Side-chain changes in a minibinder against a Pseudomonas HEAT repeat protein

The site posed a problem of mixed chemistry. Its largely helical surface placed a tryptophan and several aliphatic side chains among charged groups, most of them acidic. A binder had to cover the nonpolar patches without leaving nearby charges cut off from both water and a partner. The target was a HEAT repeat domain-containing protein from the Pseudomonas aeruginosa group, possibly a single domain of it, and the binder was a helical miniprotein of 83 residues. All structures and binding outcomes described here were computed, and none came from an assay.

Target sequence: MRSVEKLTQYEPTPDVLSSVRSALSDTDELVRLVSAEALGDWKDLSSESLLDNLLKDPDWLVRGEAAISLEKIGSQKNNRNY

Starting binder sequence: SEEELLLRNQKLMALIMRRVRYYAEDFDGTPLGDKAAKDFAKIKRLGDKAKTAKEAAKVLAKAIEILADLNKEVKKAEDEADQ

In the starting model, the binder's first helix laid Met13, Ala14, Leu15 and Met17 against target Trp60, Gly64, Ile68 and Leu61, respectively, while its Lys11, Arg18 and Arg21 paired with target glutamates. From the second helix, Lys44 formed salt bridges with target Glu29 and Asp59. This design served as the initial running best.

Design 1. The variant carrying M13Y and I43R was built from the running best, and toward the target it was predicted to be the weaker binder. Binder Met13 had rested against target Trp60, which Ile43 only grazed. The variant could not be placed reliably, so its contacts were unknown. A bulky ring and a new charge beside the tryptophan were both plausible liabilities, but their effects could not be separated here.

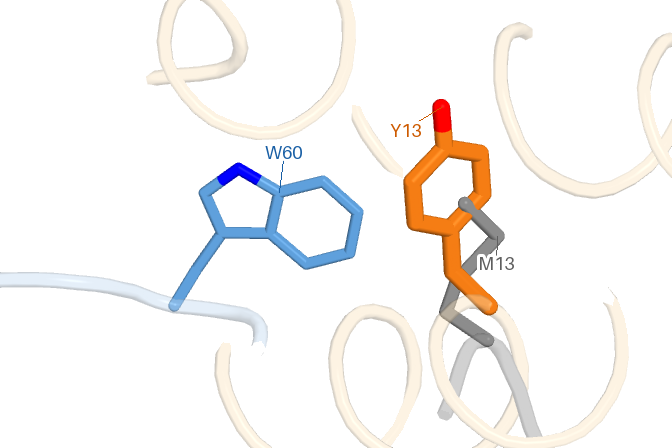
M13Y near target Trp60, with the variant overlaid on the earlier pose, the old side chain in gray, the new in orange and target residues in blue. The close-ups each come from a single predicted structure, whose polar contacts are dashed; the text counts only contacts that most of the models share.

Design 2. It seemed from the prediction that the I43N variant bound less strongly than the running best. Ile43, in the binder's second helix, had made only marginal contact with target Trp60, and no dependable pose emerged with asparagine. Both polar replacements at this position had appeared in poorer designs, so isoleucine may have contributed through the binder's own hydrophobic packing.

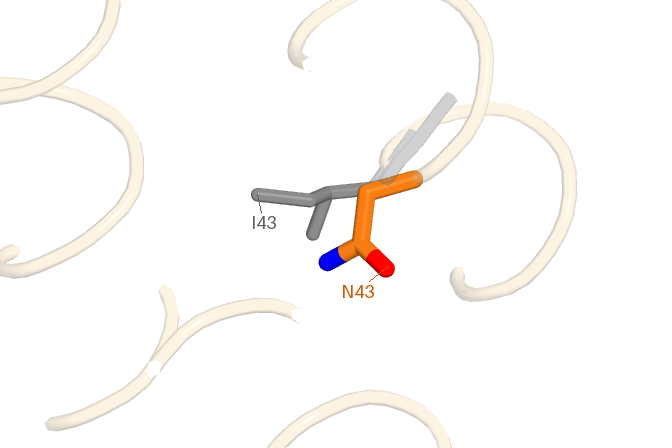
I43N overlaid on the earlier pose, with no target residue near enough to draw.

Design 3. With D28E in place, the binder was predicted to match the running best, which was retained. Asp28 sat in a binder loop with no lasting target contact, and glutamate kept its charge while adding a methylene group. The neutral result suited so mild a change, although the variant's position on the target was uncertain.

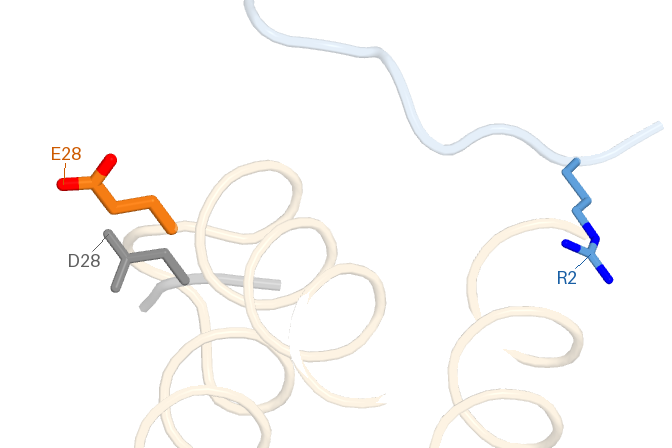
D28E, shown with target Arg2.

Design 4. The M13Y variant was built from the running best and was computed to be the weaker binder. Methionine's flexible chain had lain against target Trp60, whereas the tyrosine variant gave no trustworthy pose. This mutation was therefore unfavorable even without I43R, perhaps because a rigid, hydroxyl-bearing ring fitted poorly beside the indole.

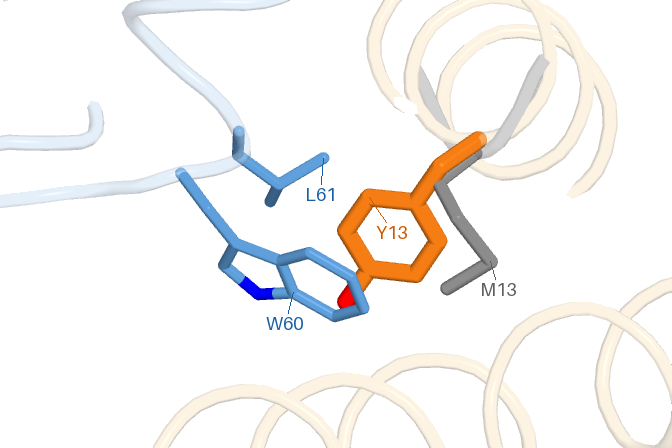
M13Y, shown with target Trp60 and Leu61.

Design 5. The Q10M variant appeared in the models to bind about as strongly as the running best. Gln10, in the binder's first helix, had brushed target Trp60, Arg63 and Gly64, and methionine settled more fully against the latter two. This added nonpolar contact brought no evident benefit, and glutamine was kept.

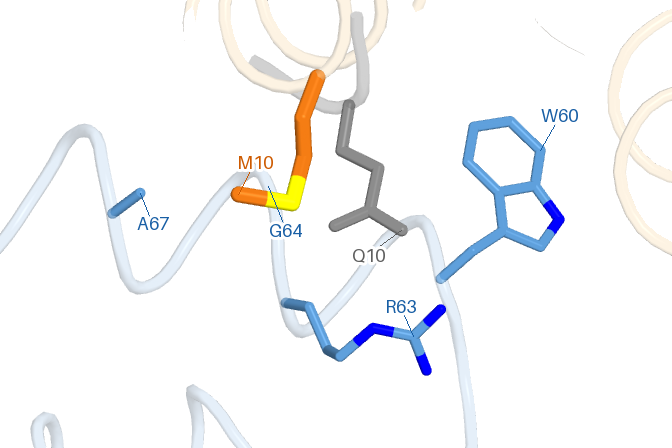
Q10M, shown with target Trp60, Arg63, Gly64 and Ala67.

Design 6. With M13L in place, the binder was predicted to outperform the running best. Leucine lay against target Trp60 as methionine had. Elsewhere, binder Leu7 gained contact with target Arg63 and binder Gln10 with Trp60, while Lys44 lost its salt bridge to target Glu29. Leucine is compact, favors helices and has fewer rotatable bonds than methionine, so it may have seated the first helix more snugly, as the larger tyrosine apparently could not. The variant became the running best.

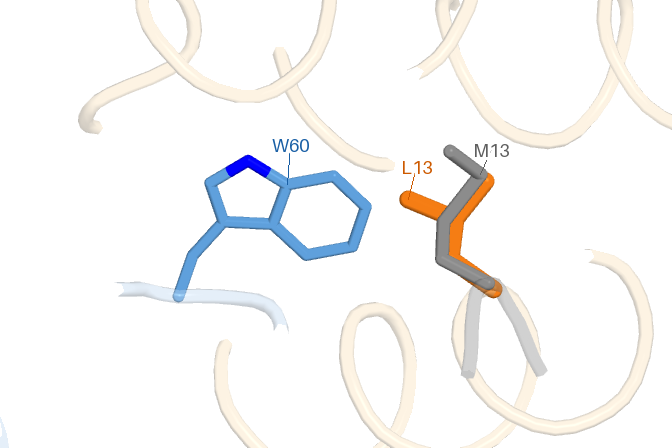
M13L, shown with target Trp60.

Design 7. The K44Y variant was built from the running best, and toward the target it was predicted to be the stronger binder. Lys44 had formed a salt bridge with target Asp59 and lain along Trp60 and Leu61. Tyrosine kept both nonpolar contacts, leaned against and hydrogen-bonded to Asp59, and added a backbone hydrogen bond with Trp60. Binder Asp48 lost its hydrogen bond to Trp60 but also its repulsive approach to Asp59. A ring with a polar tip probably suited this boundary between acidic and nonpolar surface. K44Y was carried forward alongside M13L.

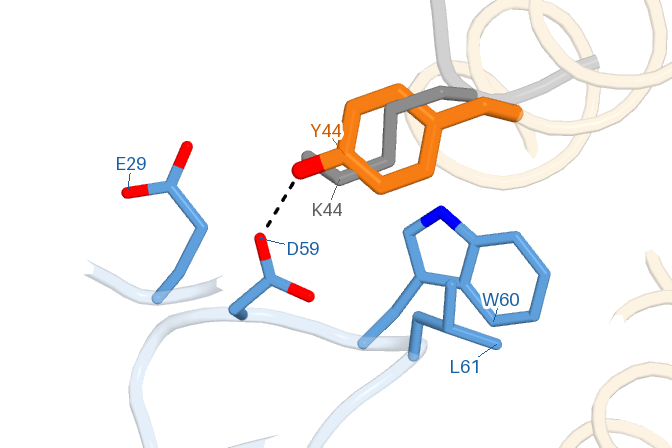
K44Y, shown with target Glu29, Asp59, Trp60 and Leu61.

Design 8. The variant combining A14R and R18A seemed, by computation, to bind far less strongly than the running best. Binder Ala14 had sat against target Gly64, while Arg18 had formed salt bridges with target Glu37, Asp41 and Glu65, despite lying near the like-charged Lys72. No credible pose remained. The pair put a long side chain in a tight space and removed those salt bridges, and either change could have been responsible.

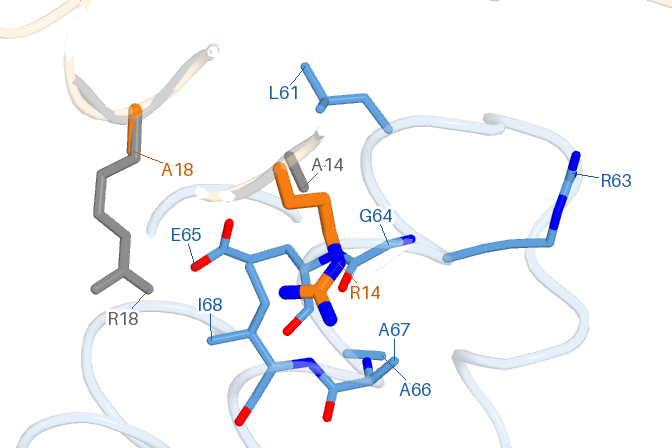
R18A and A14R overlaid on the earlier pose, with target Leu61 and Arg63 through Ile68.

Design 9. With Y44I and D48S in place, the binder was predicted to underperform the running best by a wide margin. Tyr44 had engaged target Asp59, Trp60 and Leu61, whereas binder Asp48 by then only skimmed Trp60. The variant's placement was unresolved. Isoleucine lacks the reach and polar tip shared by lysine and tyrosine, making it the likelier cause, though neither mutation was examined alone.

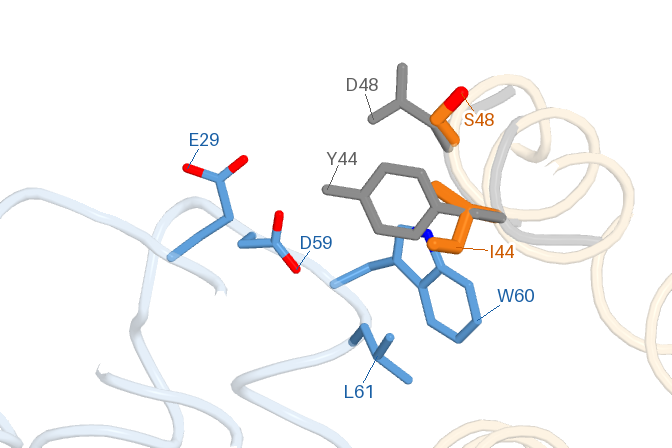
Y44I and D48S overlaid on the earlier pose, with target Glu29, Asp59, Trp60 and Leu61.

Design 10. The L12G variant was built from the running best and was modelled as neither stronger nor weaker. Neither side of the substitution, in the binder's first helix, made persistent contact with the target. Glycine usually destabilizes a helix, but no such cost was apparent here. Leu12 was retained.

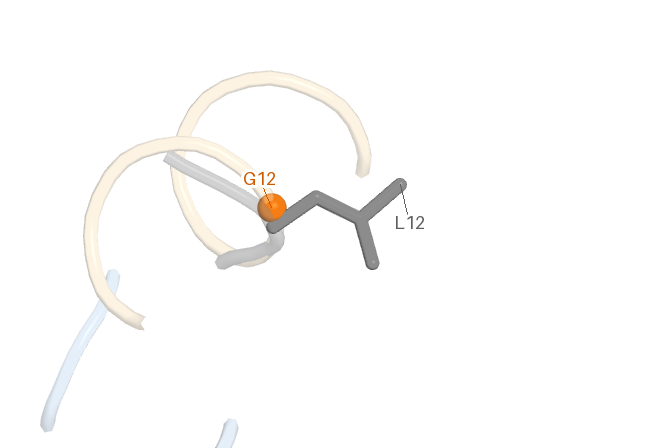
L12G, with no target residue close enough to be shown.

Design 11. It seemed from the calculations that the A14M variant bound much less strongly than the running best. Alanine's methyl group had nestled against target Gly64, and with methionine no reliable arrangement was found. Because glycine has no side chain, it lets a neighboring helix approach closely, and a longer residue opposite it probably held the two proteins apart.

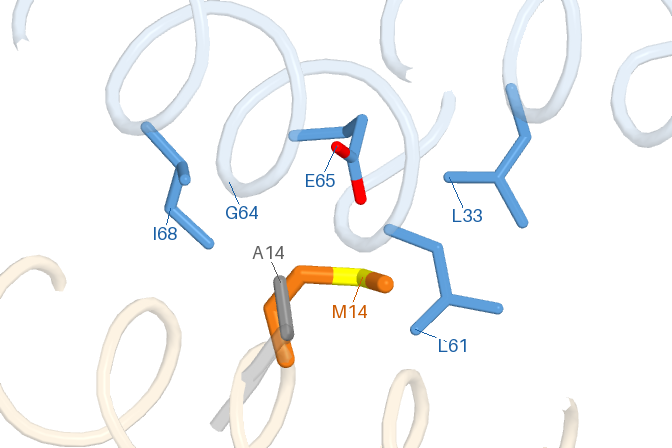
A14M, shown with target Leu33, Leu61, Gly64, Glu65 and Ile68.

Design 12. With Q10E in place, the binder was computed to match the running best. Glutamate preserved glutamine's contact with target Trp60 and added a salt bridge to target Arg63, while binder Met17 also came against Trp60. The ion pair may only have repaid the cost of drawing water away from its charges. The mutation was not adopted.

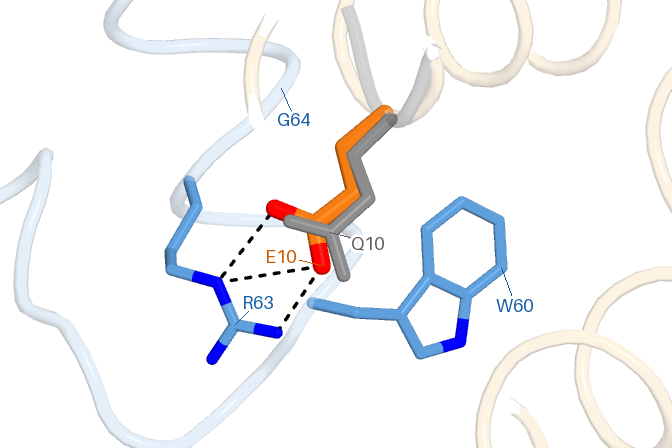
Q10E, shown with target Trp60, Arg63 and Gly64.

Design 13. The L6K variant was built from the running best, and toward the target it was predicted to be by far the weaker binder. Leu6, early in the binder's first helix, had no regular target contact, and the lysine variant could not be positioned with confidence. The contacts did not explain the loss.

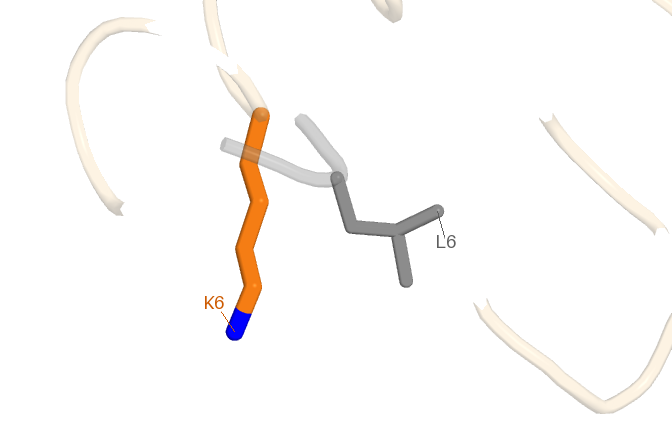
L6K, with no target residue within drawing distance.

Design 14. The A14H variant appeared in the prediction to bind far less strongly than the running best. The close fit of binder Ala14 against target Gly64 gave way to an ill-defined pose. Arginine, methionine and histidine differ in chemistry, yet each had appeared at this position in a much poorer design, which pointed to size as the shared problem.

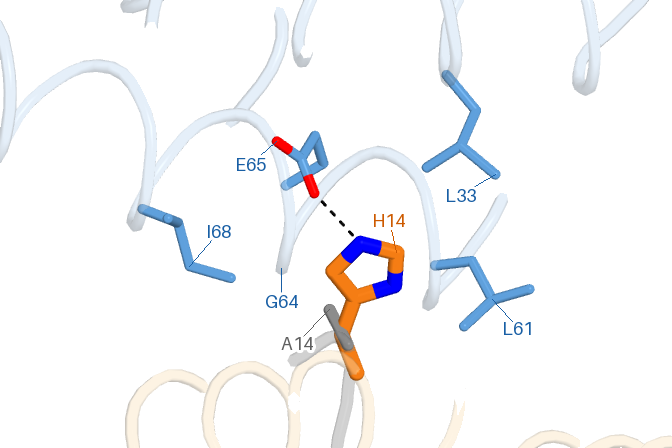
A14H, shown with target Leu33, Leu61, Gly64, Glu65 and Ile68.

Design 15. With Y22D and I64Q in place, the binder was predicted to outperform the running best by a large margin. Binder Tyr22 had hydrogen-bonded to target Glu37, whereas aspartate made no sustained contact. Binder position 64, in the third helix, stayed clear of the target as either isoleucine or glutamine. The contacts thus did not account for the gain. An effect on the binder's own fold or surface was possible, but neither mutation could be credited alone. Both entered the running best.

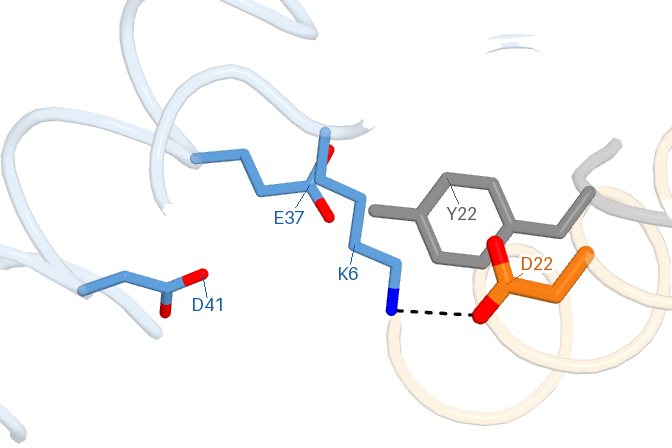
Y22D, shown with target Lys6, Glu37 and Asp41.

Design 16. The Q10E variant was rebuilt from the new running best and was predicted to be neither stronger nor weaker. Glutamate again kept the contact with target Trp60 and paired with target Arg63. That salt bridge had now made no clear difference in either background, and Gln10 stayed.

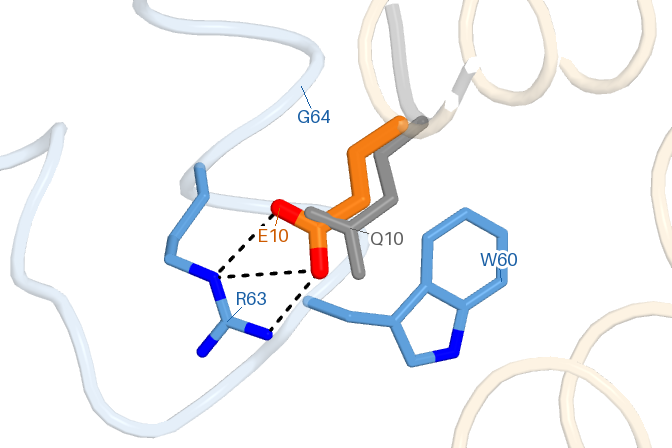
Q10E with target Trp60, Arg63 and Gly64.

Design 17. It seemed from the models that the variant with R18N and R21Y bound about as strongly as the running best. Asn18 replaced arginine's salt bridges to target Glu37, Asp41 and Glu65 with a hydrogen bond to Glu65, and ended the close approach to target Lys72. Tyr21 gave up the other arginine's salt bridge to Glu37 and found no stable partner. Relief of repulsion may have offset the losses, or the ion pairs may have contributed little. The result also suggested that A14R had been the larger problem in design 8. Both arginines were kept.

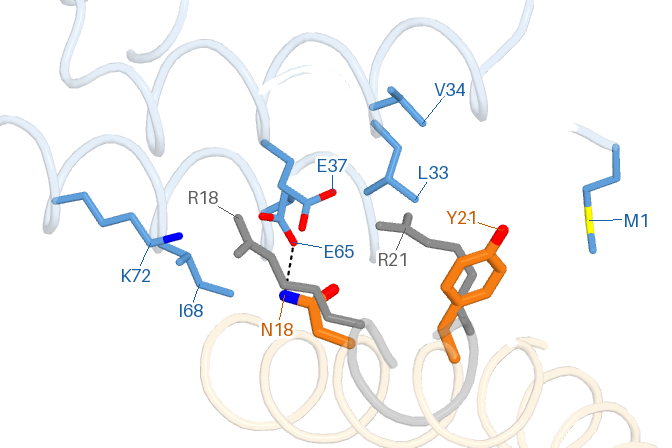
R18N and R21Y, shown with target Met1, Leu33, Val34, Glu37, Glu65, Ile68 and Lys72.

Design 18. With L6K in place, the binder was predicted to fall far short of the running best, as it had in the earlier background. Neither leucine nor lysine engaged the target consistently. However, binder Leu7 lost contact with target Arg63 and binder Gln10 with Trp60, while binder Phe40 came against target Leu61. Leu6 may therefore have helped indirectly, by holding the start of the first helix in position.

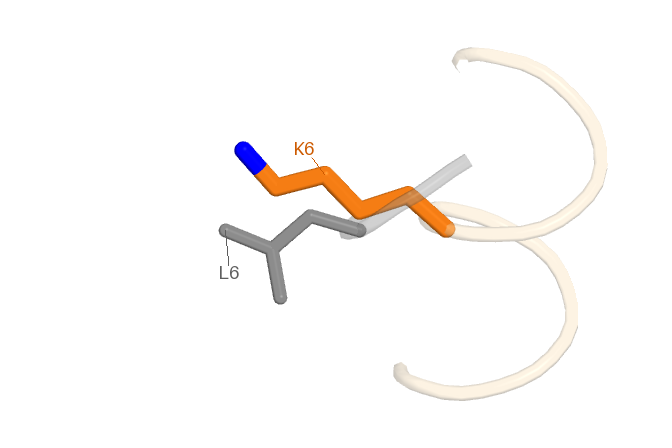
L6K, with no target residue sufficiently near to be drawn.

The best design overall was design 15, which carried M13L, Y22D, K44Y and I64Q. It was predicted to bind far better than the starting design, and its interface was modelled with confidence.

Final binder sequence: SEEELLLRNQKLLALIMRRVRDYAEDFDGTPLGDKAAKDFAKIYRLGDKAKTAKEAAKVLAKAQEILADLNKEVKKAEDEADQ

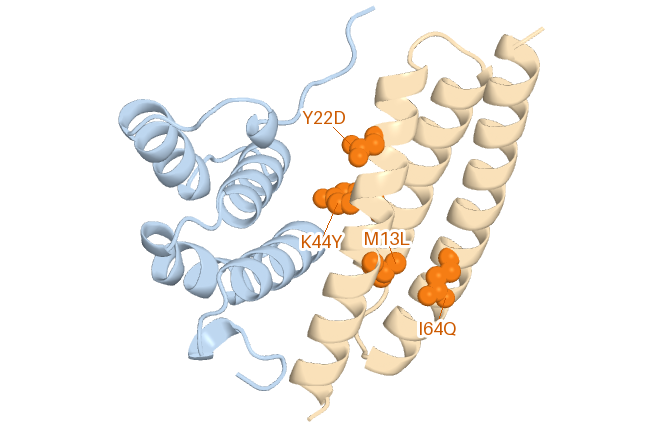
The whole final complex, with the target in pale blue, the binder in pale orange and side chains that differ from the start as orange spheres.

The predictions favored a binder that fitted closely around target Trp60, Leu61 and Gly64. This called for a small residue, alanine, at binder position 14, leucine at 13 against the tryptophan, and tyrosine at 44 to cover nonpolar surface while hydrogen-bonding to target Asp59. Binder Leu7, Lys11, Leu15 and Met17 extended the interface, with Lys11 pairing with target Glu71, although none of them was varied. Polar contacts around that core mattered less: position 10 accepted glutamine, methionine or glutamate, and the arginines at 18 and 21 could be replaced together without a clear predicted cost. Asp22 and Gln64 of the binder were favored as a pair, for reasons the contacts left open. The changes to avoid were bulk at position 14, tyrosine at 13, the combination of Y44I and D48S, and the polar or charged replacements tried for Leu6 and Ile43, which appeared to matter despite having little or no contact with the target.